# Changing an antibody Fv at its interface with TsaE

The target is the tRNA threonylcarbamoyladenosine biosynthesis protein TsaE from Bacteroidota: MNITVNNLQELDTAARQILSNFPNDRIFLLYGDMGAGKTTLVNSFCRVLEVPDSTSSPTFSIVNEYSSPHGPIYHFDFYRLKHEEEALDMGYEDYFYTDAYCFVEWPEKISNLLPEKSRRITLTVVSPSSRTILVK

The starting binder is an antibody Fv: VH: QVQLVQSGAEVKKPGASVKVSCKGSGYTFTGYWLHWVRQAPGQRLEWIGEISPFFEKAKYNQKFKGRVTLTVDISASTAYMELSSLRSEDTAVYYCARALQQNYGVFAIWGQGTLVTVSS VL: DVVMTQSPLSLPVTPGEPASISCRSSQSLRYSRRGYRLNWYLQKPGQSPQLLIYGASKRASGVPDRFSGSGSGTDFTLKISRVEAEDVGVYYCMQGLETPYTFGQGTKVEIK

Structure prediction before any mutation:
């Protein structure tokens, strides 16, 4: 699945398409450079899943939990992880294996701990206002 | 209280179609997956398919290839299963079941069942 | 498709005695290091199925603690520590790992 988006409204549309085309997937791994729009895409997923306003990257914790009509949603940001053993210490498996939606930024920080059953999303900057979203 | 209430029993001839309804109440209809399962007399339970009411997306057991259609009417909190080209071996009790919100392969709430009889 | 095989298929029991039902899958039901997508249902006479156990060992809400589930990989067991008259019916295991979801043949539990 390959989507080009040119604004936030198209990003929300793309988020809905991704979730509806993979309705049995719960763990979404977001790859891309700093500033590629990973946190913005997580916000779009949360809007589609009817999470109330005010989602942000978990800069002071590794994971944020959001309430939704579809159950809890977990937003991980592993950017500041020094060692993947820190994910074990915080109990990442208690989130990944509950069928709750998990949106994971910087999954390469825990590459040896990633579940086999996950959906990979790569954001690539095309221009200042445009991104390509590759879903594998 | 959470309930799934199905339409009444049906008698059909071979080659006809049947549409069974399943109305959910006491919960947010779009927050849970729905499944359809059948049980022929003396046989094991058999999964027919699933639907996400929120995304209106269905997935089917390939055994029913092209004969089953799952739909929802969100405003009525009602799911439908339509089975076409009926045969005598389609005689069964048809159940709808609601999944857990987390772990949607677990059928926590079941409808009362709908007997569909296919006879000449 | 994942094949689910139960034994025994018929289980006459004496009230107050333990009972045990085995379920085997044709492939591993593991979804995590400790988690399995194996469920148990009871269908009492004339009723719809009701969930007893999910995740191989987790009791559903309202299920008495005389019911317990165990197992790993491909081999799973449902135990009833002391059978009561209300426990009669057909017990089904089900795998919830891959579609199509599949059930065992059922084990009919009845009073001797």
């Amino acid at each position: 699945m390959n989507i080009t988006v040119n604004n936030l409204q198209e990003l929300d549309t793309a988020a809905r398409q991704i979730l509806s085309n993979f309705p049995n997937d719960r763990i979404f791994l977001l790859y891309g450079d700093m500033g590629a729009g990973k946190t913005t895409l997580v916000n779009s997923f949360c809007r589609v899943l009817e999470v109330p306003d005010s989602t942000s990257s978990p800069t002071f914790s590794i994971v944020n939990e959001y309430s939704s009509p579809h159950g809890p949603i977990y937003h991980f940001d592993f950017y500041r992880l020094k060692h993947e053993e820190e994910a074990l210490d915080m109990g990442y498996e208690d989130y990944f294996y509950t069928d709750a939606y998990c949106f994971v930024e910087w999954p390469e920080k825990i590459s040896n701990l990633l579940p086999e059953k996950s959906r990979r999303i790569t954001l690539t900057v095309v221009s200042p206002s445009s991104r390509t979203i590759l879903v594998k | 209280q959470v309930q799934l209430v199905q339409s009444g029993a049906e008698v059909k001839k071979p080659g006809a179609s049947v549409k069974v309804s399943c109305k959910g109440s006491g919960y947010t209809f779009t927050g849970y997956w729905l499944h359809w399962v059948r049980q022929a007399p003396g046989q094991r339970l058999e999964w027919i398919g699933e639907i996400s009411p929120f995304f209106e997306k269905a997935k089917y057991n390939q055994k029913f290839k092209g004969r089953v259609t799952l739909t929802v009417d969100i405003s009525a909190s009602t799911a439908y299963m339509e089975l076409s080209s009926l045969r005598s071996e389609d005689t069964a009790v048809y159940y709808c079941a609601r999944a857990l919100q987390q772990n949607y392969g677990v059928f926590a709430i079941w409808g009362q069942g709908t007997l569909v009889t296919v006879s000449s | 498709d994942v094949v689910m095989t139960q034994s025994p298929l018929s289980l006459p029991v004496t009230p107050g005695e333990p009972a045990s039902i085995s379920c085997r899958s044709s492939q591993s039901l593991r979804y995590s290091r400790r988690g399995y997508r194996l469920n148990w249902y009871l269908q009492k006479p004339g009723q719809s199925p009701q969930l007893l156990i999910y995740g191989a060992s987790k009791r559903a809400s309202g299920v008495p603690d005389r019911f317990s589930g165990s197992g790993s990989g491909t081999d799973f067991t449902l135990k009833i520590s002391r059978v009561e008259a209300e426990d009669v019916g057909v017990y089904y295991c089900m795998q919830g790992l891959e579609t199509p979801y599949t059930f065992g043949q059922g084990t009919k539990v009845e009073i001797k």

The site combines loops and helices. VH meets the target around Leu19 to Asn24, Pro69 to Pro72 and Thr98 to Ala100, while VL faces target Glu93, Tyr97 and Asp99. Numbering runs sequentially along each chain, and binder residues are marked VH or VL.

All structures and binding effects here are predicted, and none is measured. Each round is compared with the template, the best design so far.

## Round 1: VH glutamine 102 to leucine

If the binder carried this CDR-H3 change, would binding get stronger?

Result: No, it is predicted to weaken greatly. VH Gln102 lies against target Pro72, Thr98, Asp99 and Ala100. Leucine may suit this partly polar patch poorly, but the variant cannot be placed reliably, so its contacts are unknown. The template stays.

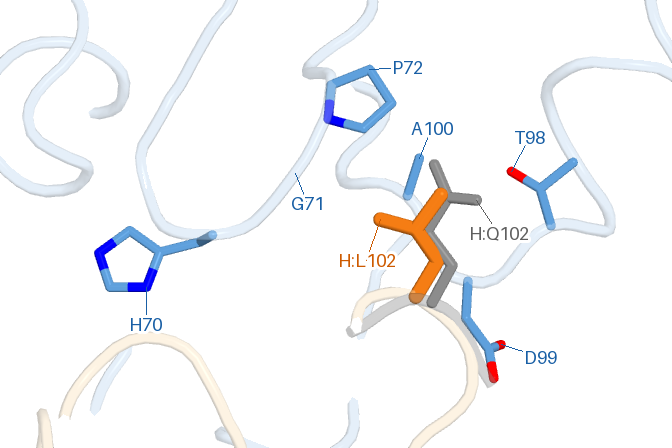
VH glutamine 102 to leucine, overlaid on the earlier pose, with the old side chain gray, the new one orange and target residues including Pro72, Thr98 and Asp99 blue. In every panel, a dashed line is a polar contact in that particular model; a bond that most other predictions lack is treated as absent in the text.

## Round 2: VH tryptophan 33 to phenylalanine, VL serine 32 to glycine

Would these changes make the binder worse or better?

Result: Better, by prediction, and both enter the template. In CDR-H1, VH Phe33 keeps the contact with target Pro23 and adds Asn24. In CDR-L1, VL Gly32 only grazes target Tyr97, where serine rested, and VL Tyr31 loses its hydrogen bond to that residue's backbone. This round alone cannot credit either change.

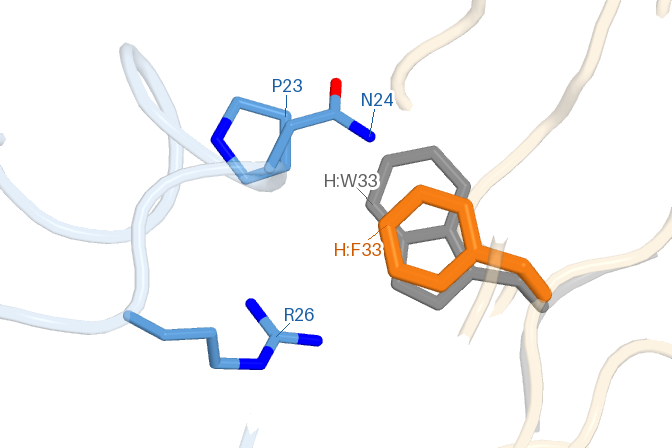
VH tryptophan 33 to phenylalanine, beside target Pro23, Asn24 and Arg26.

## Round 3: VH phenylalanine 55 to arginine, VH glutamine 102 to arginine

What do these two arginines do to binding?

Result: They severely impair predicted binding and are dropped. In the template, VH Phe55 in CDR-H2 covers target Leu19 and Ser20, and VH Gln102 meets target Pro72. Long, charged side chains may fit either spot badly, but no dependable model of the complex emerges.

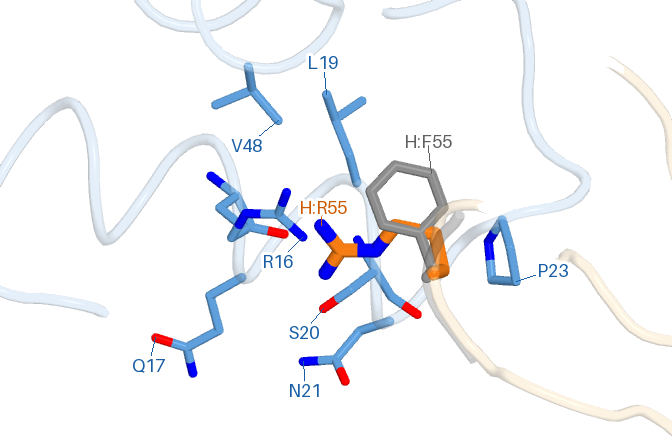
VH phenylalanine 55 to arginine, overlaid on the earlier pose near target Leu19 and Ser20.

## Round 4: VH glutamine 102 to leucine

Made on the current template, does this variant hold the target as well as before?

Result: No, it is predicted to hold far less well, and the template stays. VH Leu102 touches target Ala100 in place of Pro72. Leucine's poor showing in both backgrounds suggests that glutamine's polar tip or unbranched reach matters.

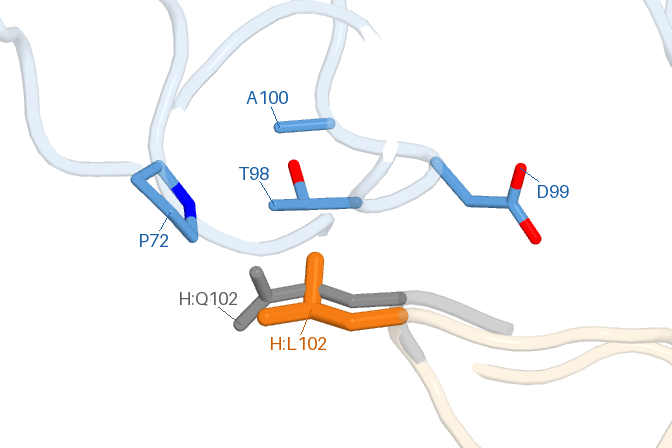
VH glutamine 102 to leucine, with target Pro72, Thr98, Asp99 and Ala100.

## Round 5: VH glutamine 102 to glycine

Does removing this side chain leave binding unchanged?

Result: No, predicted binding goes down. VH Gly102 loses target Pro72 and only skims Thr98, Asp99 and Ala100, probably leaving a gap. VH Phe54 gains contact with target Arg16, apparently too little to compensate. Glutamine stays.

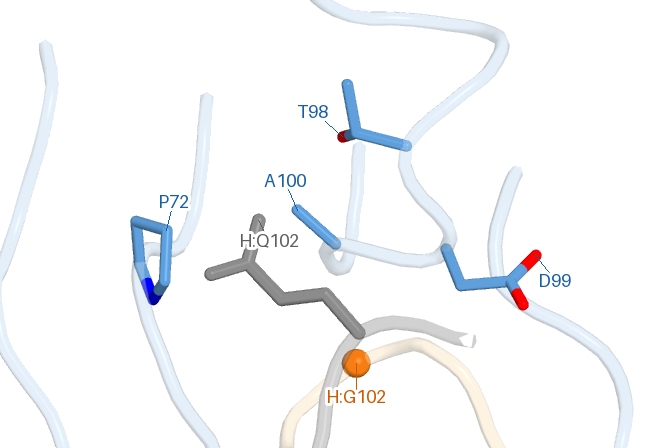
VH glutamine 102 to glycine, with target Pro72 and Thr98 to Ala100.

## Round 6: VH phenylalanine 54 to aspartate, VL arginine 37 to tryptophan

Would this pair disrupt binding?

Result: Yes, predicted binding is badly disrupted, and neither change is kept. In the template, VH Phe54 lies against target Glu50 and His70, while VL Arg37 forms a salt bridge with target Asp99. The variant's placement is uncertain, but aspartate could repel target Glu50, and tryptophan cannot supply the bridge's positive charge.

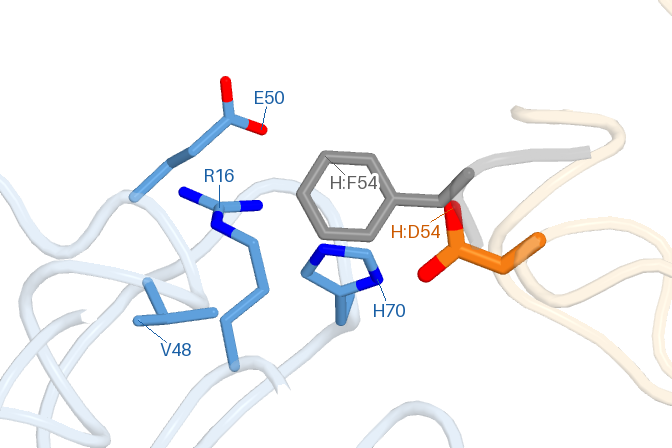
VH phenylalanine 54 to aspartate, near target Arg16, Glu50 and His70.

## Round 7: VL arginine 33 to lysine

With lysine at this CDR-L1 position, would binding get stronger?

Result: No, it is expected to weaken, so arginine stays. VL Lys33 still touches target Glu93 but loses the salt bridge, while VH Phe54 gains contact with target Arg16. Charge alone seems insufficient without arginine's reach and broad guanidinium group.

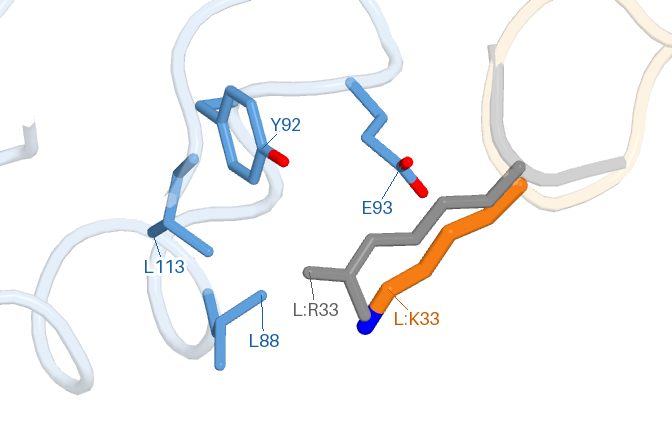
VL arginine 33 to lysine, near target Tyr92 and Glu93.

## Round 8: VL glycine 32 to tryptophan, VL glutamate 98 to tyrosine

Would these aromatic residues make binding worse or better?

Result: Far worse, by prediction, and both are dropped. Where glycine brushed target Tyr97, VL Trp32 reaches target Tyr92, Glu93, Phe96 and Pro115, and VL Tyr31 gains target Lys117. However, VH Tyr104 loses its backbone hydrogen bond to target Asp99, so the added bulk may shift the interface. VL position 98, in CDR-L3, makes no lasting contact before or after, though an indirect effect is possible.

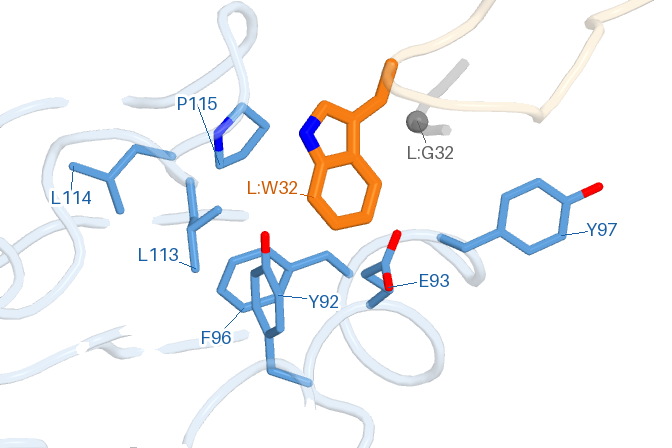
VL glycine 32 to tryptophan, among target Tyr92, Glu93, Phe96, Tyr97 and Pro115.

## Round 9: VH phenylalanine 33 to tryptophan

What does restoring the starting residue do to binding?

Result: It leaves predicted binding about the same, and phenylalanine stays. Both rings meet target Pro23 and Asn24, although VH Tyr104 no longer rests against the latter. The near tie suggests that VL Gly32 supplies the gain in round 2, for reasons the contacts do not reveal.

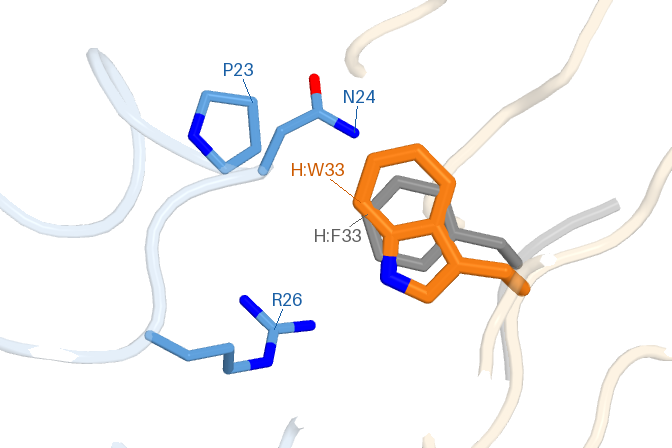
VH phenylalanine 33 to tryptophan, beside target Pro23 and Asn24.

## Round 10: VH asparagine 103 to tyrosine

Does this CDR-H3 variant hold the target as well as before?

Result: Yes, and it is predicted to hold better, so it becomes the template. Asparagine only grazes target Thr98 and Asp99. VH Tyr103 lies against Thr98, and its backbone hydrogen-bonds to the Thr98 backbone and to Asp99. The ring may steady the loop where those bonds can form.

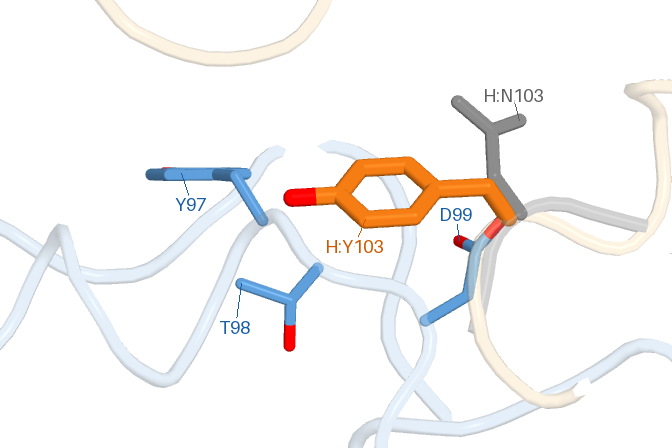
VH asparagine 103 to tyrosine, with target Tyr97, Thr98 and Asp99.

## Round 11: VH serine 52 to tyrosine

Does this CDR-H2 change leave binding unchanged?

Result: No, predicted binding goes up, and tyrosine joins the template. Serine scarcely reaches target Pro23, whereas VH Tyr52 leans on target His70 and hydrogen-bonds to it. The longer side chain appears to span a gap and deliver a polar group across it.

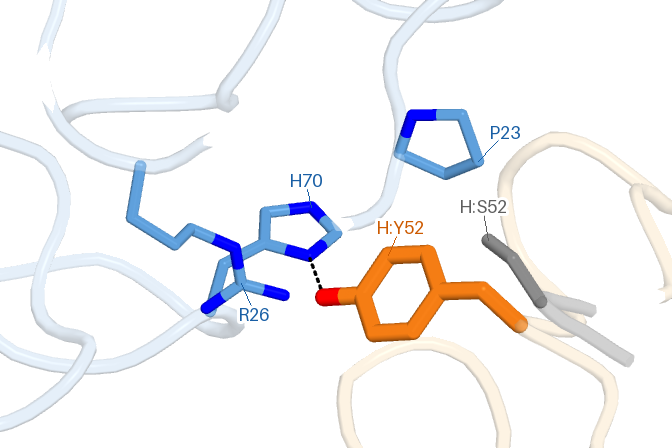
VH serine 52 to tyrosine, near target Pro23, Arg26 and His70.

## Round 12: VL arginine 33 to serine, VL arginine 34 to glutamine

Would these CDR-L1 changes disrupt binding?

Result: Yes, predicted binding falls sharply, and both arginines stay. In the template, VL Arg33 and Arg34 form salt bridges with target Glu93 and Asp94, respectively. The variant has no trustworthy placement, but neutral residues probably complement this acidic helix poorly.

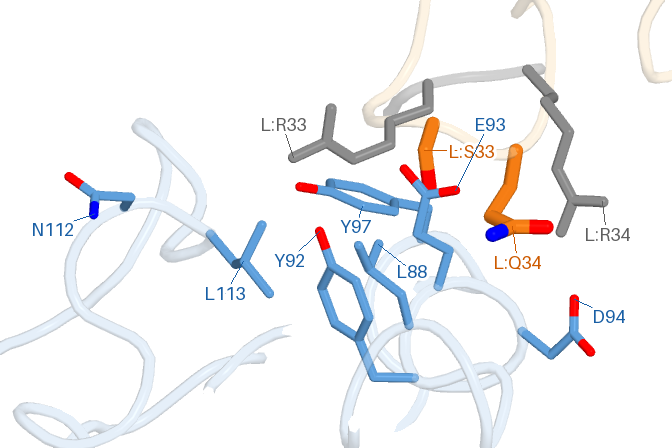
VL arginine 33 to serine and arginine 34 to glutamine, overlaid on the earlier pose near target Glu93 and Asp94.

## Round 13: VH glutamine 101 to asparagine, VL arginine 33 to threonine

If the binder carried these shorter side chains, would binding get stronger?

Result: No, it is predicted to weaken greatly, and the template stays. VH Gln101 touches target His70 and Gly71 and hydrogen-bonds to the backbones of Pro69 and Gly71. Asparagine keeps none of this, and VH Gln102 loses its hydrogen bond to target Thr98. VL Thr33 still meets target Glu93, but a hydrogen bond replaces the salt bridge. Either change could be responsible.

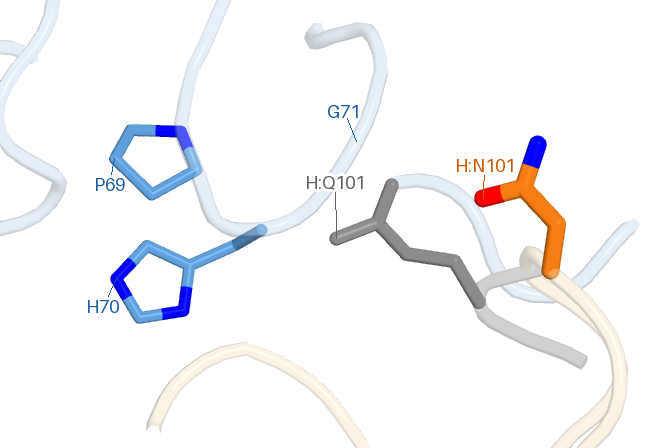
VH glutamine 101 to asparagine, beside target Pro69, His70 and Gly71.

## Round 14: VH phenylalanine 33 to threonine

Would threonine here make the binder worse or better?

Result: Worse, by prediction, so phenylalanine stays. VH Thr33 gives up steady contact with target Pro23 and Asn24. Since phenylalanine and tryptophan perform alike, this position seems to need a ring's reach and breadth.

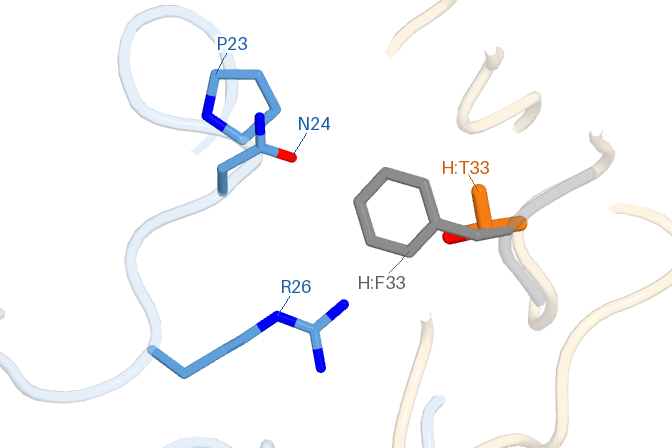
VH phenylalanine 33 to threonine, beside target Pro23 and Asn24.

## Round 15: VH phenylalanine 54 to valine

What does this smaller hydrophobic residue do to binding?

Result: It impairs predicted binding and is dropped. Phenylalanine spans target Arg16, Glu50 and His70, while valine rests only on His70 and makes a backbone hydrogen bond to Arg16. Elsewhere, VH Thr28 meets target Pro69, VH Thr30 hydrogen-bonds to target Glu50, and VH Tyr52 meets target Pro23. These gains apparently cannot replace the ring's broad surface.

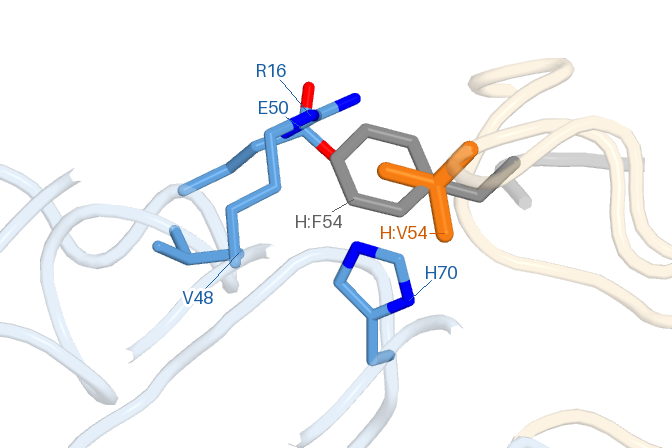
VH phenylalanine 54 to valine, near target Arg16, Glu50 and His70.

## Round 16: VH tyrosine 52 to tryptophan, VH tyrosine 103 to tryptophan

With larger rings, does the binder hold the target as well as before?

Result: No, it is predicted to hold far less well, and both tyrosines stay. VH Trp52 still touches target His70 but loses the hydrogen bond. VH Trp103 loses the backbone bond to target Thr98 and only brushes Thr98 and Asp99. VH Phe55 gains target Val48, but the combined losses seem to outweigh that.

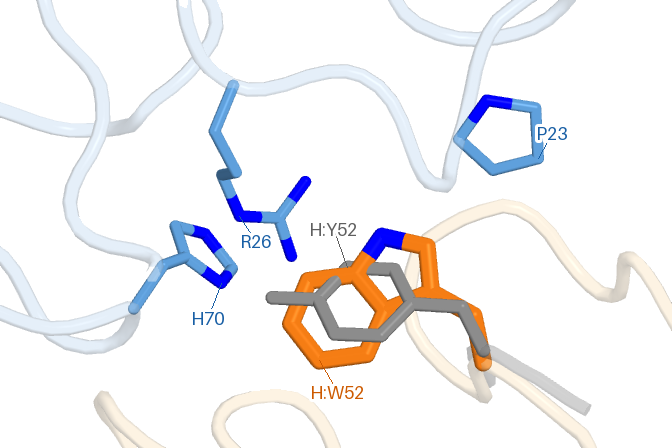
VH tyrosine 52 to tryptophan, near target Pro23, Arg26 and His70.

## The final design

The best design is the template from round 11, predicted to bind far better than the start, with a confidently modelled interface. It carries VH tryptophan 33 to phenylalanine, VH serine 52 to tyrosine, VH asparagine 103 to tyrosine and VL serine 32 to glycine.

Its sequence is: VH: QVQLVQSGAEVKKPGASVKVSCKGSGYTFTGYFLHWVRQAPGQRLEWIGEIYPFFEKAKYNQKFKGRVTLTVDISASTAYMELSSLRSEDTAVYYCARALQQYYGVFAIWGQGTLVTVSS VL: DVVMTQSPLSLPVTPGEPASISCRSSQSLRYGRRGYRLNWYLQKPGQSPQLLIYGASKRASGVPDRFSGSGSGTDFTLKISRVEAEDVGVYYCMQGLETPYTFGQGTKVEIK

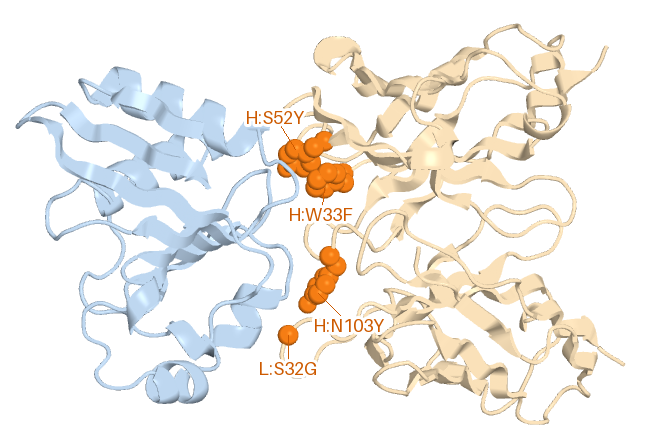
The final complex, with the target pale blue, the binder pale orange and side chains that differ from the start as orange spheres.

## What this target wants from a binder

The predictions favor aromatic surfaces in the first two VH loops: phenylalanine or tryptophan at VH 33 over target Pro23 and Asn24, and VH Tyr52 and Phe54 around target His70. In CDR-H3, they favor VH Gln102 and Tyr103, which combine close fit with hydrogen bonds at target Thr98. Neighboring VH Tyr104 links target Asn24, Asp99 and Lys117, though no round varies it.

On VL, they favor Arg33 opposite target Glu93, and probably glycine at position 32. VL Arg34 and Arg37, facing target Asp94 and Asp99, also look worth keeping, as do VH Phe55 and Gln101, but their support comes only from paired changes.

The predictions argue against shrinking the rings at VH 33 and 54, putting leucine or glycine at VH 102, and giving up the VL salt bridges, even by swapping VL Arg33 for lysine. They also caution against extra bulk that gains contact at the cost of existing hydrogen bonds.